The target was a DUF6911 family protein from Pseudomonadota.

Target sequence: MKFLLSWVIEDKGGHTYSFNWDFLKNLLINLKNSRGSITLSIIDRETGITSLQTQAENNNYLLTLEDETEDEIDIKSYFNELGEQGQIEILGDYWDKRQVTNDYSMILDMFSQYYLTGDINRDYIK

Starting nanobody (VHH), with residues numbered sequentially along the chain: QVQLVESGGGSVQAGGSLRLSCAASGKTYRIKVYGWFRQAPGKEREGVAALPIPSQNPYYADSVKGRFTVSLDNAKNTVYLQMNSLKPEDTALYYCAANLANLSLDFLEDAYVYWGQGTQVTVSA

The two are predicted to dock like this:
């Protein structure tokens, strides 16, 4: 698996094709209590999850992925069907509150799974 | 992979117009923001325009606001920079760039992953 990692945290961004888990984990730690996004992509993959992204503001997190099949890309996200309805602003856009979680540990775990295996537990993904 | 190729540069007299094009190829569906940057001789590269996808709120540098317009032709995967009322200080090498993160903040050059080779714009007095 060949990864591309890109990020913007507050006023600083970057990208790299070469990194370890500790580097990615530190970006995720820096996103806590901050605003920004982190995107991890498998750029040599033809099908499956080709991109995992979190967007964060005020310790509210979105988690989205791009799932490529033979003929299409399906964009999926964290979604809590039992969550409170309404909208919340994250990074200048309005989102369904049910797409938003304050569970940083879940975000960290999803990125760990994707980095290690190229896949994630989809129980919370719609 | 994404590749970006700029075109449409050239020489024009002050007050004139040019339209730059940036043709994107490869896995263009991964692009979340298109950006235009420029670098004048002896100066640092600076942001000119940014177009988040979908294109709802373009950003412009103050020095070009009202004169430049960024747009996207989805069918051709081509982003445009329409430059009107050109001034000698607009003389620069113009770059198209692409960002994989949808973050509608300032011109964060370091977040732009893919870059074209640039197209020269020269505006004579």
């Amino acid at each position: 698996m060949k990864f591309l990692l890109s990020w913007v945290i507050e006023d600083k961004g970057g990208h790299t094709y070469s990194f370890n888990w500790d580097f990615l984990k530190n970006l995720l730690i820096n996103l806590k209590n901050s605003r920004g996004s982190i995107t991890l992509s498998i750029i040599d993959r033809e099908t499956g999850i080709t991109s995992l992204q979190t967007q964060a503001e005020n310790n509210n997190y979105l988690l989205t992925l791009e799932d490529e099949t033979e003929d299409e890309i399906d964009i999926k996200s964290y979604f809590n069907e039992l969550g409170e309805q309404g909208q919340i602003e994250i990074l200048g856009d309005y989102w369904d509150k049910r797409q938003v979680t304050n569970d940083y540990s879940m975000i960290l775990d999803m990125f760990s799974q994707y980095y290690l295996t190229g896949d994630i537990n989809r129980d919370y993904i719609k | 992979q994404v590749q970006l190729v700029e075109s449409g540069g050239g020489s024009v007299q002050a007050g004139g117009s040019l339209r730059l094009s940036c043709a994107a190829s490869g896995k263009t569906y991964r692009i979340k923001v298109y950006g235009w940057f420029r670098q004048a001789p002896g100066k640092e590269r600076e942001g000119v325009a940014a177009l988040p996808i979908p294109s709802q709120n373009p950003y412009y540098a103050d020095s070009v606001k009202g004169r430049f317009t960024v747009s996207l032709d989805n069918a051709k995967n081509t982003v445009y920079l329409q430059m009107n009322s050109l001034k000698p200080e607009d003389t620069a090498l113009y770059y198209c760039a692409a960002n994989l993160a949808n973050l509608s903040l300032d011109f964060l050059e370091d977040a732009y992953v893919y870059w074209g080779q640039g197209t020269q714009v020269t505006v004579s007095a």

All structures and binding outcomes here were computed from models of the complex, and none was measured.

## Step 1: K27→E

The first mutation was K27→E in the binder's CDR1, and the predicted outcome was a loss of affinity. It replaced a positive side chain with a negative one. Neither version could be placed reliably on the target, so no specific contact explained the loss. The starting design remained the reference, the best design so far.

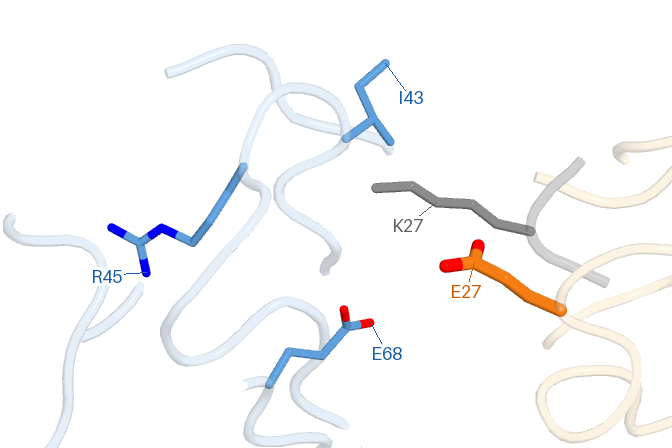
K27→E near target I43, R45 and E68, with the old side chain in gray, the new one in orange and target residues in blue. Only one of the repeated predictions is pictured each time, with dashes for its possible hydrogen bonds; the description keeps to bonds found in a majority of the models.

## Step 2: Y29→P

Under Y29→P, also in CDR1, predicted binding was essentially unaffected. Proline removed an aromatic ring and constrained the backbone, but with the binding geometry uncertain before and after, the tie said little about this position. The reference kept its tyrosine.

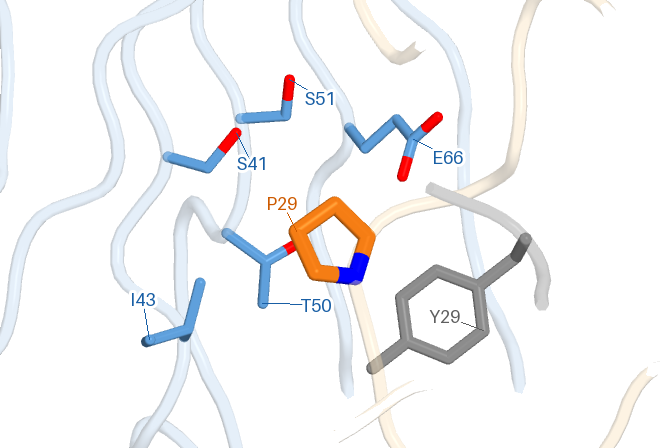
Y29→P, with the old binder superimposed on the new pose, near target S41, I43, T50, S51 and E66.

## Step 3: A101→S/Y114→E

For the A101→S/Y114→E variant, binding was expected to be weaker than the reference's. Both mutations made CDR3 more polar. There was still no trustworthy arrangement of the complex, and their effects could not be separated. Both were dropped.

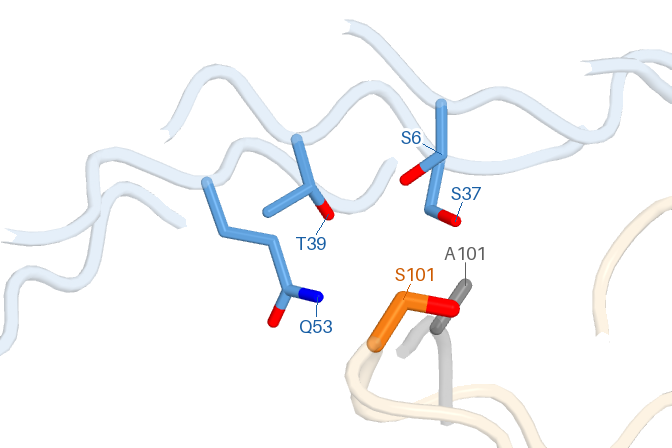
A101→S with target S6, S37, T39 and Q53.

## Step 4: P54→S

Carrying P54→S in CDR2, the binder was predicted to attach more firmly. The complex now had a credible geometry, in which S54 formed a hydrogen bond with target D93. Serine can donate a hydrogen bond to a carboxylate, which proline cannot, and a freer backbone may also have helped the loop settle. This variant became the reference.

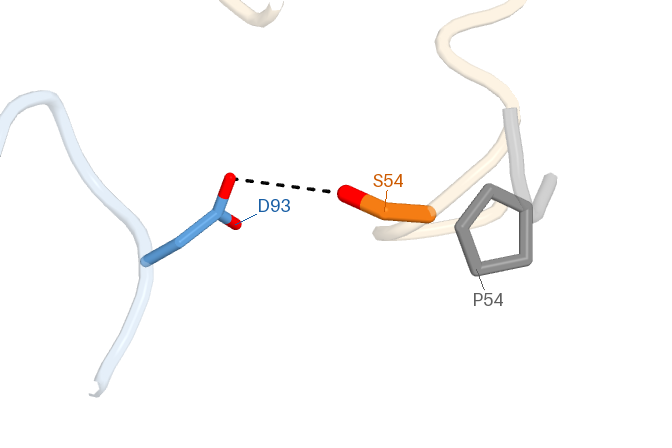
P54→S beside target D93.

## Step 5: P52→K/D110→N

For P52→K/D110→N, the predicted outcome was a gain of affinity. In CDR2, P52 had made no consistent contact, whereas K52 formed a salt bridge with target D93 and a hydrogen bond to the backbone of target L91. In CDR3, position 110 used its backbone to hydrogen-bond to target H15 both before and after. Elsewhere, binder R30 gained a hydrogen bond to target T50, and binder L108 stopped resting against target K12.

The new charge pair suggested that lysine was the main contributor, but neither mutation was tested alone. Both were carried forward.

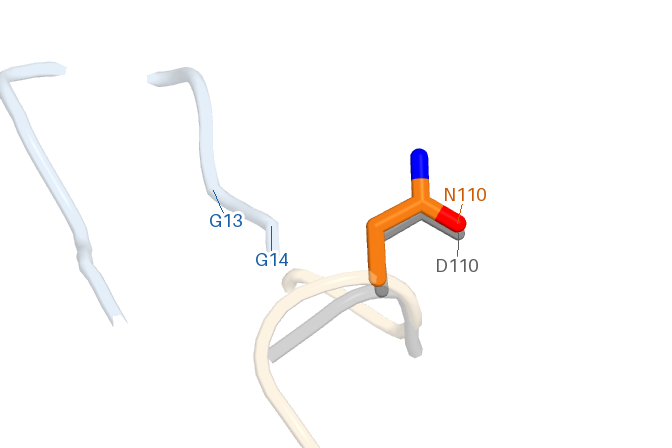
D110→N with target G13 and G14.

## Step 6: A111→L

Under A111→L in CDR3, modelled binding was worse. Alanine had sat against target G13, and leucine reached target V8 as well, so the contacts alone did not explain the loss. Leucine's particular shape may have fitted these strand residues poorly. The mutation was not kept.

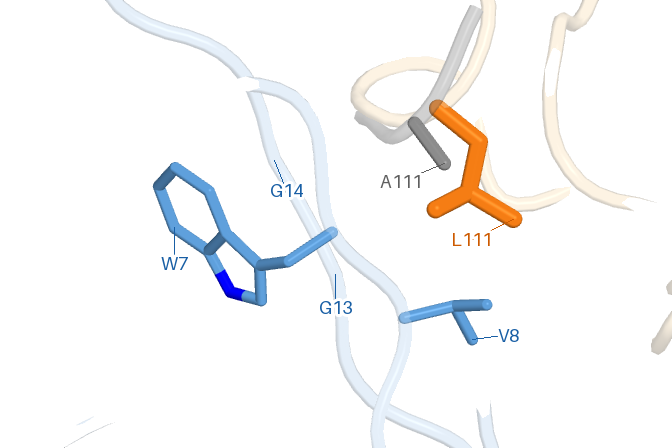
A111→L with target W7, V8, G13 and G14.

## Step 7: Y114→L

For the Y114→L variant, binding was expected to be far weaker than the reference's. This CDR3 tyrosine had only grazed target L4, and leucine made no lasting contact. Other losses appeared further away: binder Y29 no longer lay against target E66, and the backbone of binder L100 lost its hydrogen bond to target Q53. The tyrosine may therefore have helped position the binding loops despite its small direct role. It was retained.

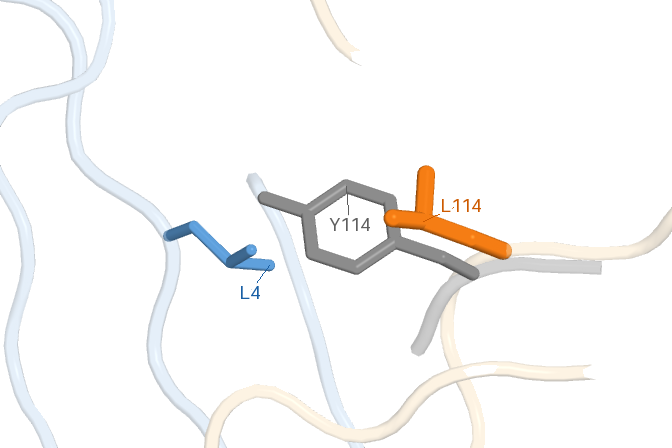
Y114→L beside target L4.

## Step 8: L100→N/A101→V

With L100→N/A101→V in CDR3, the binder was predicted to hold the target more firmly. L100 had made a backbone hydrogen bond to target Q53. N100 kept it, added another to target T39, nestled against that threonine and hydrogen-bonded to target S6. A101 had only brushed target V8, S37 and Q53, while V101 packed against target S6 and W7. Binder L103 lost its contact with target L91.

An amide plausibly suited the hydroxyl-bearing strand surface, and valine offered more nonpolar bulk, though the benefit could not be assigned to either alone. The pair entered the reference.

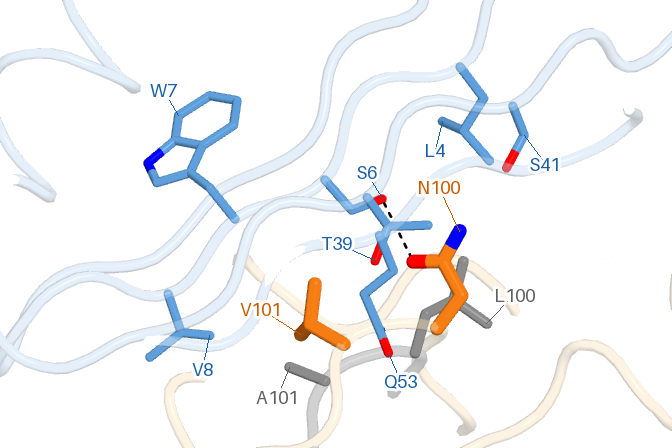
L100→N/A101→V with target L4, S6, W7, V8, T39, S41 and Q53.

## Step 9: S55→R

The prediction for S55→R in CDR2 was a loss of affinity. Serine had been in marginal contact with target D93. Arginine lay against target G92 and hydrogen-bonded to its backbone, and binder N102 gained a hydrogen bond to target D93. These additions did not account for the result, although confining a long, charged side chain may have cost more than they returned. S55 stayed.

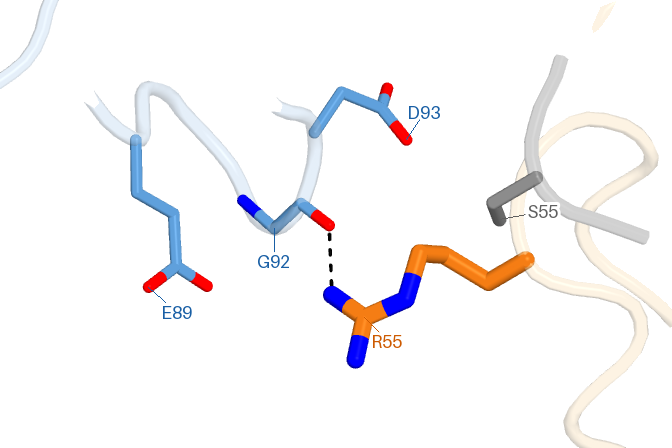
S55→R with target E89, G92 and D93.

## Step 10: N100→D

Under N100→D in CDR3, computed binding was about the same. Aspartate reproduced asparagine's hydrogen bond to target S6, its backbone bonds to target T39 and Q53, and its packing against T39. The two side chains are close in size and both accept hydrogen bonds, which seemed to matter more than whether the residue was neutral or acidic. The reference kept N100.

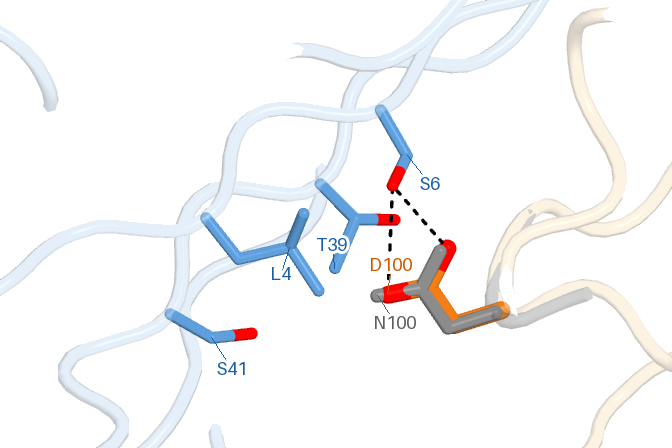
N100→D with target L4, S6, T39 and S41.

## Step 11: R30→S

The R30→S variant was expected to bind more strongly than the reference. In CDR1, arginine had formed salt bridges with target E66 and E68, and serine replaced them with a hydrogen bond to E66. The contacts gave no clear reason why that exchange should help. Exposed salt bridges often yield little once the loss of water and mobility is paid for, so a small polar residue may have fitted more easily. S30 was carried forward.

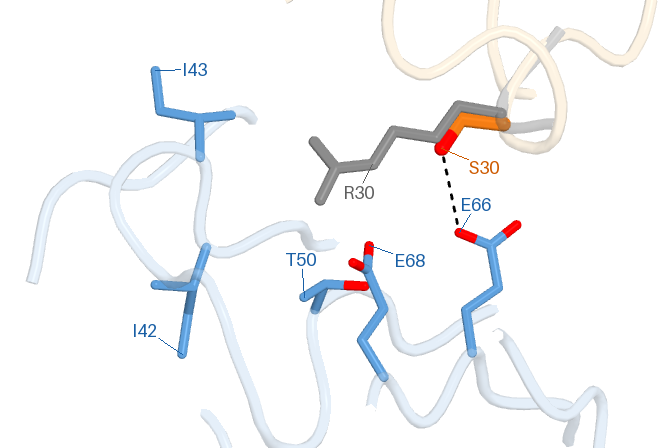
R30→S with target I42, I43, T50, E66 and E68.

## Step 12: N100→R

Carrying N100→R in CDR3, the binder was predicted to attach less firmly. The backbone hydrogen bonds to target T39 and Q53 survived, but arginine exchanged the bond to target S6 and the packing against T39 for contact with target L4 and a hydrogen bond to target S41. Binder V101 gained contact with target S37, while binder S30 lost its bond to target E66.

Since asparagine and aspartate had fared alike, the site appeared to prefer a short hydrogen-bond acceptor to a long cation. The reference was unchanged.

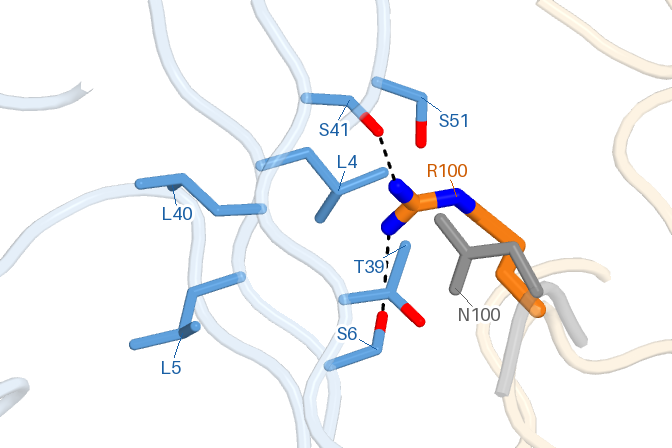
N100→R with target L4, L5, S6, T39, L40, S41 and S51.

## Step 13: Y29→D

For Y29→D in CDR1, the predicted outcome was a large loss of affinity. Tyrosine had lain across target E66 and I73 and hydrogen-bonded to target E68. Aspartate retained only the I73 contact. Binder S30, N110 and A111 also lost their respective interactions with target E66, H15 and G13, although binder N102 gained a hydrogen bond to target D93.

Removing the ring and placing a negative charge near the glutamates probably unsettled this patch, with effects reaching CDR3. The mutation was discarded.

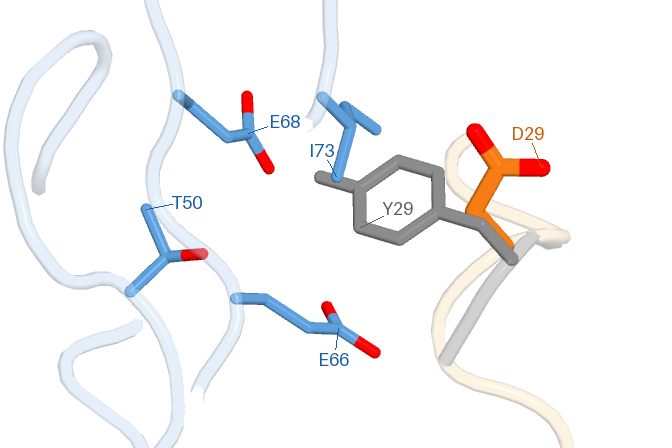
Y29→D with target T50, E66, E68 and I73.

## Step 14: L108→T/A111→G

Under L108→T/A111→G in CDR3, predicted binding was much worse. L108 had packed against target V8 and D11, whereas threonine sat against target K12 and G13. A111 had rested on G13, but glycine only skimmed target W7, V8, G13 and G14. Both mutations removed nonpolar surface, and glycine may also have loosened the loop. Either could have driven the loss, and neither was kept.

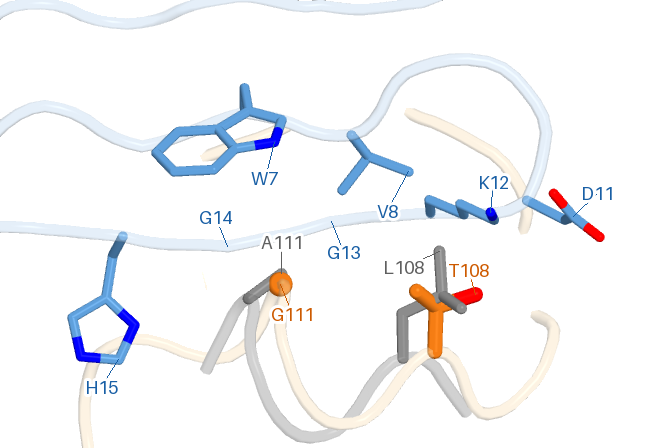
L108→T/A111→G with target W7, V8, D11, K12, G13, G14 and H15.

## Step 15: L103→R/Y112→V

For the L103→R/Y112→V variant, also altered in CDR3, binding was expected to be far weaker than the reference's. R103 preserved leucine's contact with target V8, and it also packed against target E10 and hydrogen-bonded to its backbone. However, it brought a positive charge close to target R35. Y112 had only lightly touched target H15. V112 made a backbone hydrogen bond to that histidine, while binder N110 lost its own.

Charge repulsion and a shifted backbone pairing were both plausible causes, and this step could not distinguish them. The reference stayed as it was.

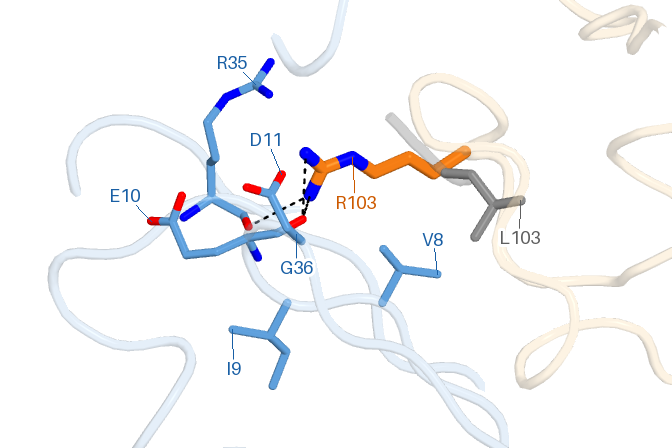
L103→R with target V8, I9, E10, D11, R35 and G36.

## Step 16: K27→A

With K27→A in CDR1, the binder was predicted to attach much less firmly. Lysine had formed a salt bridge with target E68 and a hydrogen bond to the backbone of target R45, and alanine made no persistent contact. The hydrogen bonds from binder S30 to target E66 and from binder N110 to target H15 also disappeared, though binder V101 gained contact with target S37. Lysine's reach and charge probably anchored CDR1, consistent with the loss under glutamate in step 1. K27 was retained.

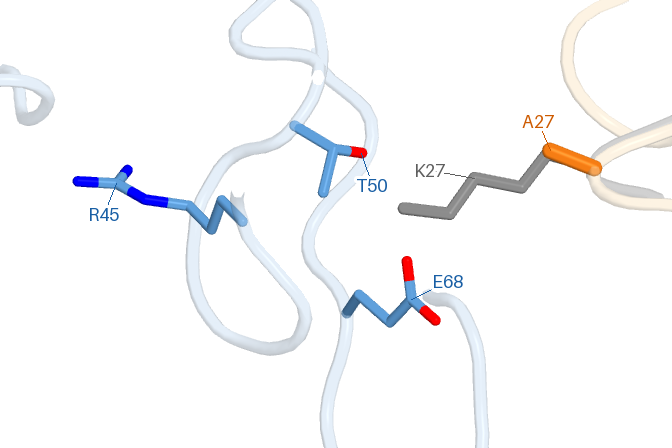
K27→A with target R45, T50 and E68.

## Step 17: A111→I

The prediction for A111→I in CDR3 was a gain of affinity. Isoleucine kept alanine's contact with target G13 and extended to target V8. The surrounding packing shifted too: binder L103 regained target L91 and binder L105 met V8, while binder L108 left V8 and target D11.

Leucine had reached the same target residues in step 6 and fared worse, so bulk alone was no explanation. Isoleucine's branching next to the backbone may have suited the site better, but the reference had also changed at positions 30, 100 and 101 in between. This variant became the reference.

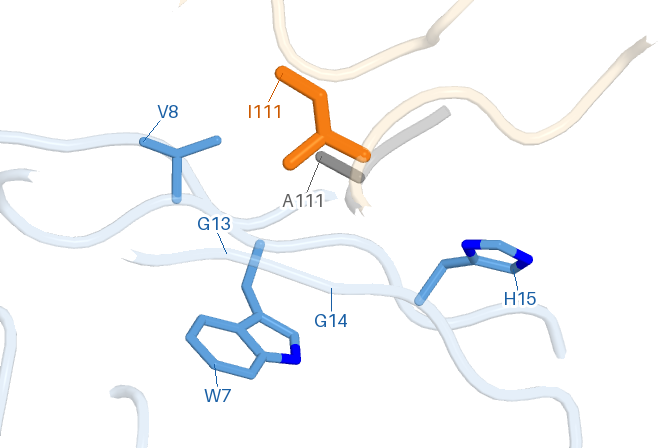
A111→I with target W7, V8, G13, G14 and H15.

## Final design

The best design overall came from step 17. It carried R30→S/P52→K/P54→S/L100→N/A101→V/D110→N/A111→I, had a confidently modelled interface, and was predicted to bind far better than the starting nanobody.

Final sequence: QVQLVESGGGSVQAGGSLRLSCAASGKTYSIKVYGWFRQAPGKEREGVAALKISSQNPYYADSVKGRFTVSLDNAKNTVYLQMNSLKPEDTALYYCAANNVNLSLDFLENIYVYWGQGTQVTVSA

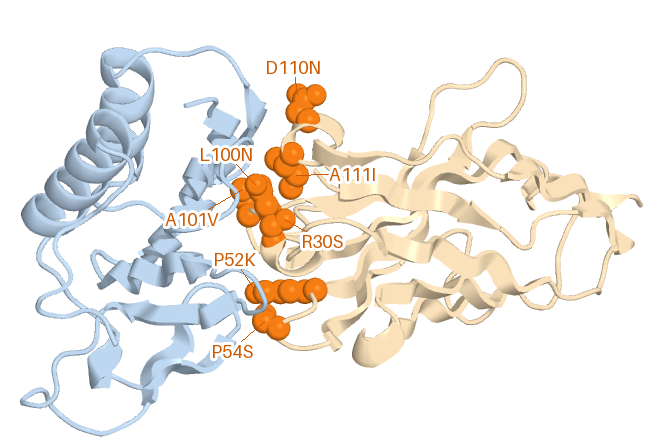
The final complex, with the target in pale blue, the binder in pale orange and side chains that differ from the start as orange spheres.

## What the predictions favored

In CDR3, the predictions favored a nonpolar cluster around target V8, formed by binder V101, L103, L105 and I111. Beside it, position 100 did best with a short hydrogen-bond acceptor, asparagine or aspartate, facing target S6. Backbone hydrogen bonds tied binder N100 to target T39 and Q53, V101 to target S37, and N110 to target H15.

The other loops met acidic patches. Around target E66 and E68, the favored CDR1 had lysines at 27 and 32, a tyrosine at 29 that could both pack and hydrogen-bond, and a small polar residue at 30. At target D93, the favored CDR2 combined a lysine at 52 with a serine at 54.

The predictions disfavored acidic residues at binder positions 27 and 29, trimming K27 to alanine, leucine at 111 in the background tested, and replacing Y114 despite its slight contact. Shrinking 108 and 111 together also fared badly, as did L103→R/Y112→V. Arginine at 30, 55 or 100 was predicted to bind less well than a short polar residue, so a long side chain that reached new partners was no guarantee of improvement.